Nanobody substitutions at the strand surface of the Vagococcus protease Prp

The surface that the nanobody covers on Prp, a ribosomal processing cysteine protease from Vagococcus, consists mainly of β-strands and their adjoining loops. It combines aromatic and aliphatic side chains with several acidic ones.

Target sequence: MIDVAFTHNKQHQIVAFEMSGHAGSGPCGYDIVCAACSALSINTVNSISQLANFDLIVEVDDGYLFATLPEDITKEQLKISQILLSSLLIGLDEIEKEYSQFIQVTKN

Starting nanobody: QVQLVESGGGLVQAEGSLRLSCLVSGDVSFHGLLGWYRQAPGKQREFVARILLTGKTNYADSVRGRFTISKDNSKKTLYLQMGSLQPEDTAVYYCRLIYGREYWGQGTQVTVSS

Predicted starting complex, target first:
């Protein structure tokens, strides 16, 4: 199962997301879900870099991705990042609906 | 200012145990990404263990089943319980926090004699 977590601040803004896990069962189904989650996450990290002009702080390991907003970003950078991070959450929620046995999304 | 201070290192016999502590102080939430890393002489710093945002734990293969990471939110302290220690576990152990930026402790030496 893939575990996805989003962290919000007190203003209900997304400040971090995390993905972890390996296939527990069903390699074909898991491979598709892993590919979709990876594509959305990588696109979000890259889109923030190119469209908001700052880089997320990212930690990558085998079966693990963590990304968080750095301190000292501008109001405009924060606004763009919230749109892109919300888009990621929408996409992952839709994958969870279709493949709930392979992915779980937690919102903190 | 944020400060990470490790303690609990030392010299221990093979198959022995140690408990490392990392006190996180300063004006920062104790809710970022917390983990332990280590660096043996002449080697790159490597991942040991982390606490995930879900509260689950993640370990390097070389320590799985022997080490346990935990935290105490009220004391702002991250722990690493190390069991079945071997000479190859000898390293400087570092606490790491990612919260708005990356923070590292100064490290604590662990030496496992054969």
């Amino acid at each position: 199962m893939i575990d996805v977590a989003f962290t919000h601040n007190k203003q209900h803004q997304i400040v971090a997301f995390e993905m972890s896990g390996h296939a527990g069962s069903g390699p074909c189904g898991y491979d598709i879900v892993c590919a979709a989650c990876s594509a959305l996450s990588i696109n979000t990290v890259n889109s923030i870099s190119q469209l908001a002009n700052f880089d997320l702080i990212v930690e990558v390991d085998d079966g693990y991705l963590f990304a968080t907003l750095p301190e000292d970003i501008t109001k405009e950078q924060l606004k763009i990042s919230q749109i892109l991070l919300s888009s990621l959450l929408i996409g992952l929620d839709e994958i969870e609906k279709e493949y709930s046995q392979f992915i779980q999304v937690t919102k903190n | 200012q944020v400060q990470l201070v490790e303690s609990g290192g030392g010299l221990v016999q093979a198959e022995g145990s140690l408990r490392l502590s990392c006190l996180v102080s300063g004006d920062v939430s104790f809710h970022g990404l917390l983990g332990w890393y280590r660096q043996a002489p002449g080697k790159q710093r490597e991942f040991v263990a982390r606490i995930l945002l879900t509260g689950k734990t993640n370990y390097a293969d070389s320590v799985r089943g022997r080490f346990t990471i935990s935290k105490d939110n009220s004391k702002k302290t991250l722990y690493l319980q190390m069991g079945s220690l071997q000479p190859e576990d000898t390293a400087v152990y570092y606490c790491r926090l990612i919260y708005g930026r990356e923070y590292w402790g100064q490290g604590t030496q662990v030496t496992v004699s054969s």

All structures and effects described here are computed, and none has experimental confirmation. Residues are numbered sequentially along each chain, without an antibody numbering scheme. Each candidate is made from the running best and compared with it, and substitutions always refer to the binder.

In the starting model, binder Leu33, Leu52, Leu53 and Ile98 lie over a patch that includes target Tyr64 and Phe66. Around them, binder Arg50, Lys56 and Arg96 pair with target Asp3, Glu59 and Asp61, while CDR3 reaches target Glu71.

1. The substitution p.Arg101Lys in CDR3 leaves predicted affinity essentially unchanged. Lysine rests against target Glu71 as arginine does, which suggests that either long, positively charged side chain serves here. The starting design remains the running best.

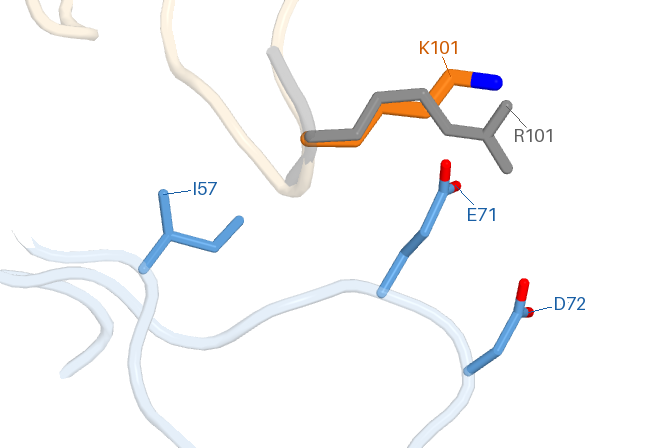
The p.Arg101Lys site with target Ile57, Glu71 and Asp72; in the close-ups, the old side chain is gray, the new one orange and target residues blue. Dashes in these pictures mark polar contacts in a single prediction; the text counts only contacts that most of the models share.

2. Together, p.Arg50Lys in CDR2 and p.Ile98Leu in CDR3 give a predicted gain. Lys50 keeps the salt bridge to target Glu59 but gives up arginine's contacts with Asp61 and Tyr64. Leu98 retains target Phe66 and also reaches Ile57, perhaps because its branch lies farther from the backbone. Elsewhere, binder His31 gains a backbone hydrogen bond to target Thr7 and packing against Asn108, and binder Thr54 meets target Asp3. Neither substitution can be credited alone, and both enter the running best.

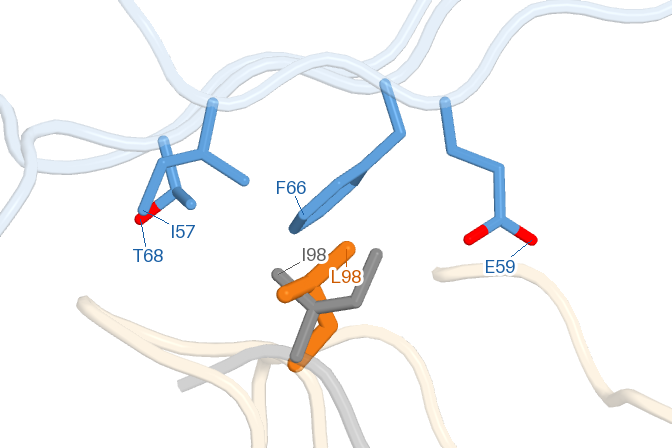
The p.Ile98Leu site with target Ile57, Glu59, Phe66 and Thr68.

3. The CDR1 pair p.Asp27Pro and p.Leu33Ile is predicted to diminish binding greatly. Beforehand, Asp27 forms a salt bridge with target Lys10, and Leu33 touches target Glu59, Tyr64 and Phe66. The candidate cannot be placed reliably, so its contacts are unknown. Proline removes a charge and restricts the backbone, while isoleucine moves bulk toward the main chain; either could be responsible. The pair is discarded.

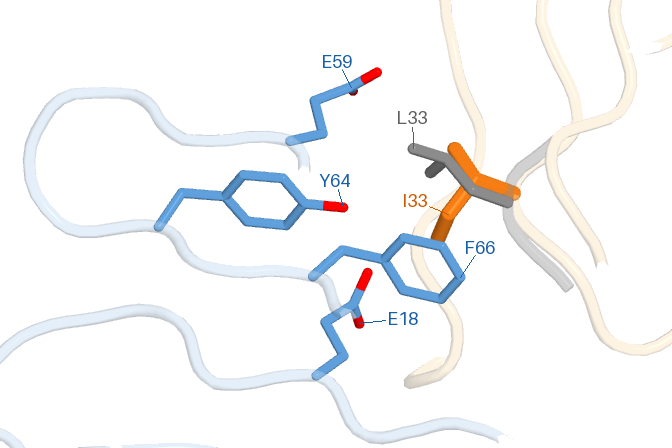
The p.Leu33Ile site with target Glu18, Glu59, Tyr64 and Phe66.

4. With p.His31Asp in CDR1, predicted affinity stays about level. Histidine packs against target Thr7 and Asn108 and makes a backbone hydrogen bond to Thr7, whereas aspartate only grazes Thr7. These contacts therefore seem dispensable, although the running best keeps His31.

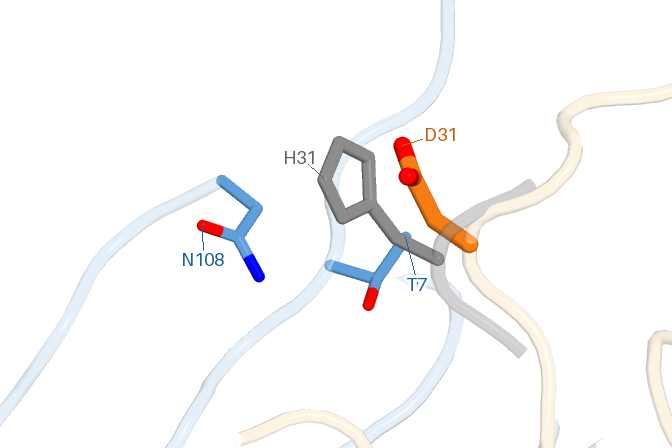
The p.His31Asp site with target Thr7 and Asn108.

5. The CDR3 substitution p.Arg96Asn is expected to hurt. Arginine forms a salt bridge with target Glu59, but the shorter, neutral asparagine has no lasting contact with the target. Reach and positive charge probably both matter, and Arg96 is retained.

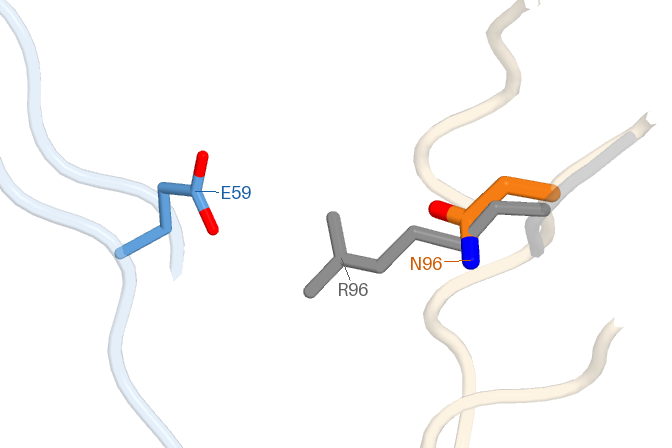
The p.Arg96Asn site with target Glu59.

6. A candidate carrying p.His31Thr and p.Leu33Asn in CDR1 is predicted to bind more weakly. Thr31 keeps only a faint contact with target Thr7. Asn33 still meets target Phe66 and replaces leucine's packing against Glu59 and Tyr64 with hydrogen bonds. Since candidate 4 tolerates a similar loss at position 31, suspicion falls on the amide, whose new bonds may not repay the cost of shedding water. This is not tested separately, and neither substitution is kept.

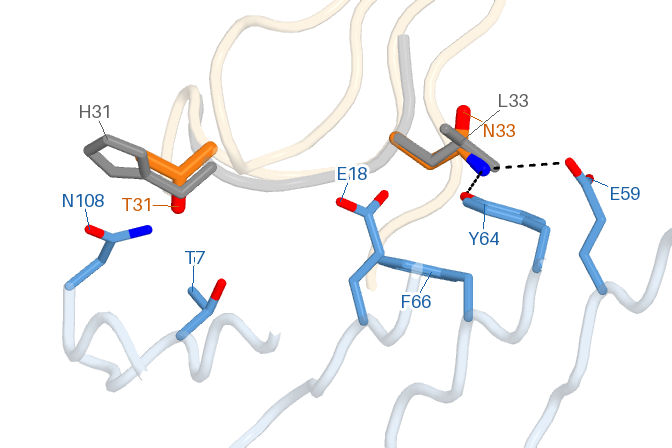
The p.Leu33Asn and p.His31Thr sites with target Thr7, Glu59, Tyr64, Phe66 and Asn108.

7. Combining p.Asp27Asn in CDR1 with p.Leu53Met in CDR2 brings a predicted loss. Met53 reproduces leucine's packing against target Ala5, Glu18 and Phe66, along with the backbone hydrogen bond to Glu18. Asn27, however, loses the salt bridge to target Lys10 and scarcely reaches it. The missing charge is the more visible explanation, though methionine's flexibility could contribute. The running best is unchanged.

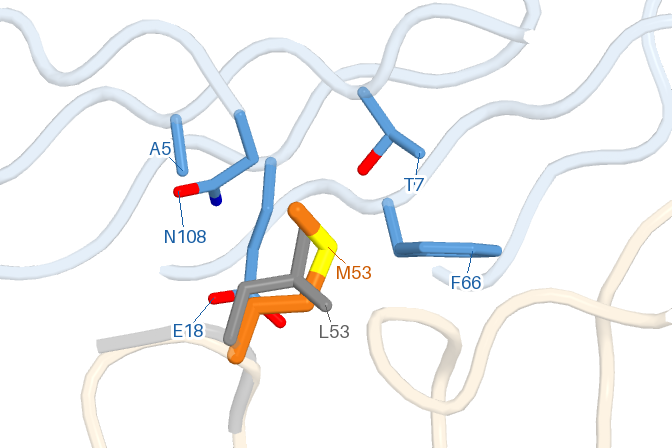
The p.Leu53Met site with target Ala5, Glu18 and Phe66.

8. Predicted affinity is far lower with p.Leu98Tyr in CDR3. Leucine fits against target Ile57 and Phe66, whereas the tyrosine candidate yields no dependable arrangement of the two proteins. The rigid ring may be too large for this space, so Leu98 stays.

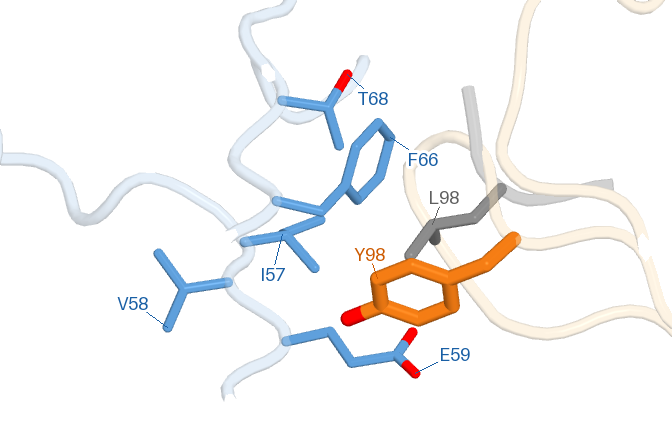
The p.Leu98Tyr site with target Ile57, Glu59, Phe66 and Thr68.

9. Introducing p.Gly32Glu in CDR1 and p.Leu53Gln in CDR2 produces a large predicted loss. In the running best, Gly32 just brushes target Phe66, and Leu53 lies against Ala5, Glu18 and Phe66. The new complex is too uncertain for contacts to be assigned. Added bulk and negative charge at position 32, or polarity at position 53, could each disturb this partly hydrophobic patch. Both are rejected.

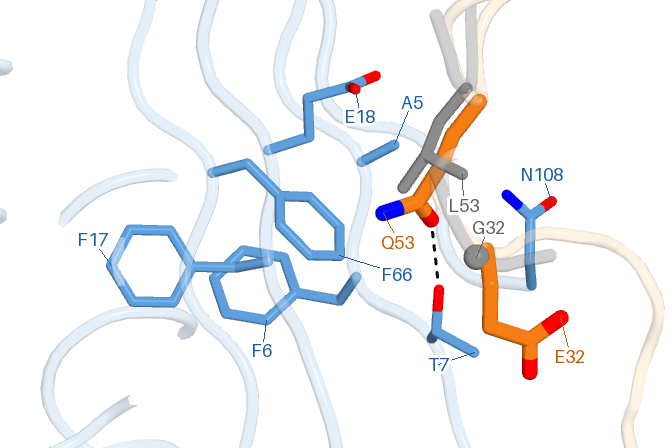
The p.Leu53Gln and p.Gly32Glu sites with target Ala5, Thr7, Glu18 and Phe66.

10. On its own, p.Lys56Gln in CDR2 is predicted to diminish binding sharply. Glutamine still reaches target Asp3, but a neutral hydrogen bond replaces lysine's salt bridge. The charge itself thus appears important, and Lys56 is retained.

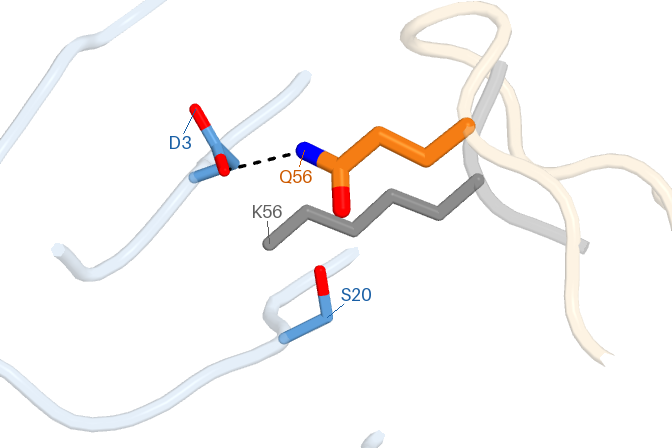
The p.Lys56Gln site with target Asp3 and Ser20.

11. The pairing of p.His31Met in CDR1 and p.Thr54Ser in CDR2 is expected to hurt considerably. Met31 keeps the packing against target Thr7 and Asn108 but loses the backbone hydrogen bond. Ser54 stays against target Asp3 and adds a backbone hydrogen bond to Glu18. These modest changes do not explain so large an effect, particularly given candidate 4. The pair is set aside.

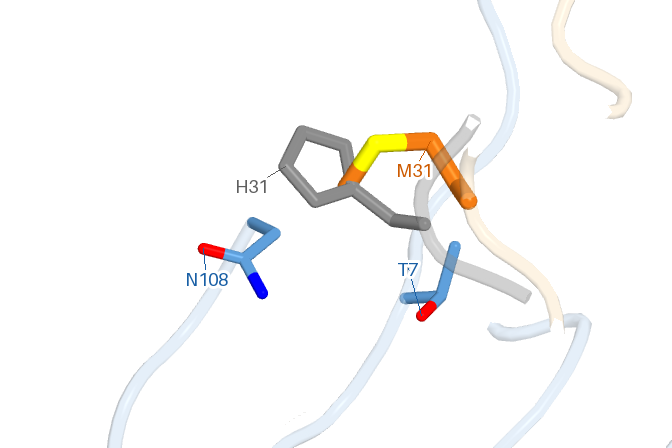
The p.His31Met site with target Thr7 and Asn108.

12. The CDR3 substitution p.Tyr99Leu is expected to help. Tyrosine lies against target Val15, whereas leucine settles against Thr7. A smaller nonpolar side chain may fit this part of the strand surface more comfortably, although the exchange of contacts does not establish why. This candidate becomes the running best.

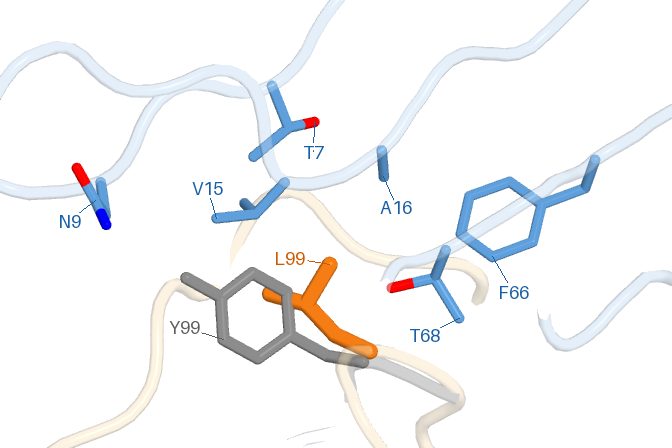
The p.Tyr99Leu site with target Thr7, Asn9 and Val15.

13. Predicted affinity is higher with p.Leu33Ala in CDR1. Alanine keeps the contact with target Phe66 and relinquishes Glu59 and Tyr64. Meanwhile, binder Leu98 picks up packing against target Ile57, a contact also seen in candidate 2, and binder Leu53 loses Phe66. Removing bulk may let the neighboring loops settle better, a reading compatible with candidates 3 and 6, which carry larger residues here. Ala33 joins the running best.

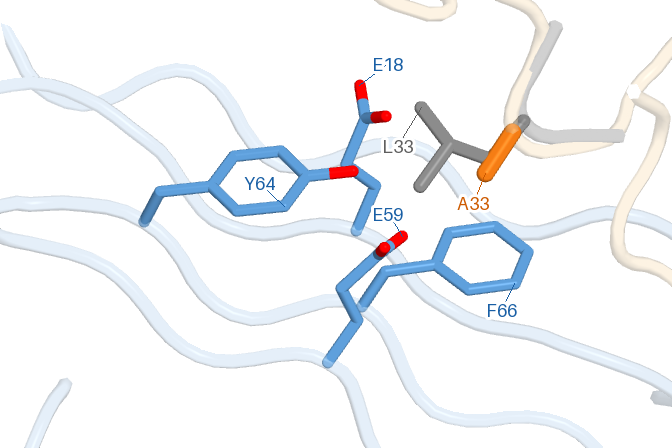
The p.Leu33Ala site with target Glu59, Tyr64 and Phe66.

14. With p.Leu98Ser in CDR3, the nanobody is predicted to bind much more weakly. Leucine covers target Ile57, Phe66 and Thr68, while serine makes only glancing contact with Glu59, Phe66 and Thr68. Taken with candidate 8, this suggests a site suited to a medium-sized aliphatic side chain. Leu98 is kept.

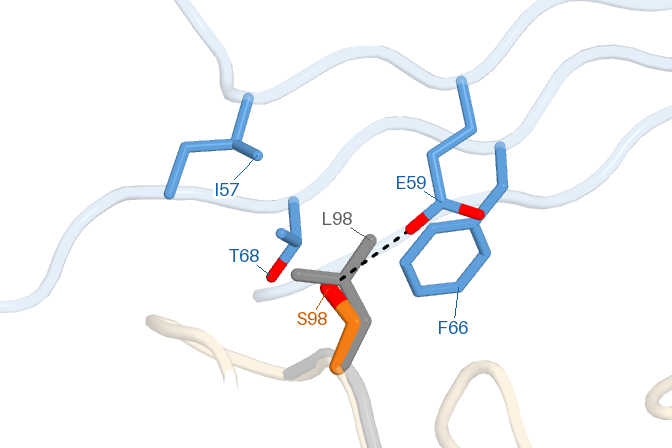
The p.Leu98Ser site with target Ile57, Glu59, Phe66 and Thr68.

15. A large predicted loss follows p.Leu99Arg in CDR3. In place of leucine's packing against target Thr7, arginine skims Thr7, His8, Asn9, Val15 and Thr68 without forming a salt bridge. Binder His31 loses its backbone hydrogen bond to Thr7 and its contact with Asn108, while binder Lys56 adds packing against target Asp3. A long, charged side chain seems ill suited to this spot, and Leu99 remains.

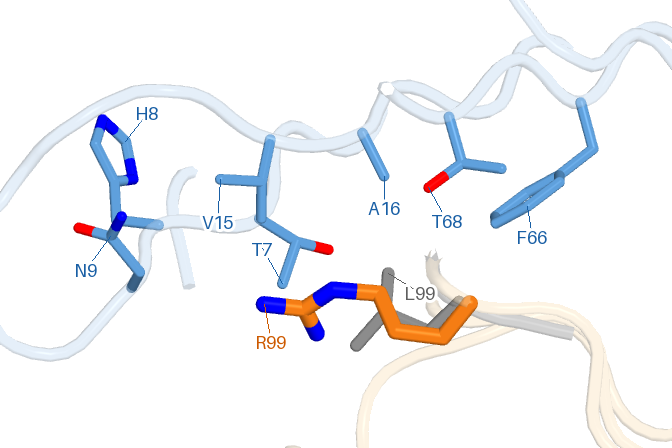
The p.Leu99Arg site with target Thr7, His8, Asn9, Val15 and Thr68.

16. Joining p.Thr54Asp in CDR2 to p.Gly100Lys in CDR3 makes predicted affinity much lower. Thr54 ordinarily rests against target Asp3, and the Gly100 backbone forms hydrogen bonds with target Thr68 and the main chain of Glu71. No trustworthy complex emerges for this candidate. Asp54 could repel Asp3, and Lys100 could crowd a close backbone approach, but the effects cannot be separated. Neither is adopted.

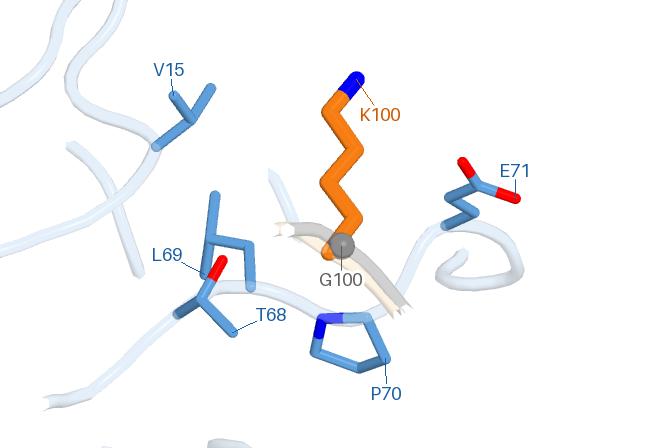
The p.Gly100Lys variant laid onto the earlier design's pose, with target Thr68, Leu69, Pro70 and Glu71.

The best design overall is candidate 13, which carries p.Leu33Ala, p.Arg50Lys, p.Ile98Leu and p.Tyr99Leu. Its interface is modelled with confidence, and it is predicted to bind much more tightly than the starting nanobody.

Final nanobody: QVQLVESGGGLVQAEGSLRLSCLVSGDVSFHGALGWYRQAPGKQREFVAKILLTGKTNYADSVRGRFTISKDNSKKTLYLQMGSLQPEDTAVYYCRLLLGREYWGQGTQVTVSS

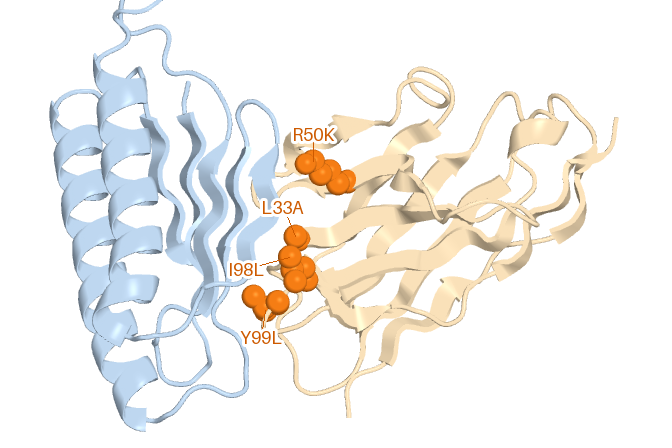
The whole final complex, with the target pale blue, the binder pale orange and side chains that differ from the start shown as orange spheres.

Against this target, the predictions favor compact nonpolar packing flanked by charge pairs. On the binder, they favor leucine at position 98 over target Ile57, Phe66 and Thr68, leucine at 99 against Thr7, and a small alanine at 33 beside Phe66. Binder Leu52 and Leu53 extend the packing across target Ala5, Glu18 and Tyr64, though neither is varied alone. Long, positive side chains are preferred at binder positions 56 and 96, opposite target Asp3 and Glu59. The final model also holds the target loop at Glu71 through the binder's Gly100 backbone, Arg101 and a hydrogen bond from Tyr103. Position 101 accepts lysine, and position 31 accepts aspartate.

The predictions disfavor neutralizing position 56 or 96, placing tyrosine or serine at 98, and introducing arginine at 99. Evidence from paired substitutions, which is less certain, also argues for keeping binder Asp27, Gly32, Thr54 and Gly100. Throughout, a well-fitting side chain appears to matter more than the number of target residues it touches.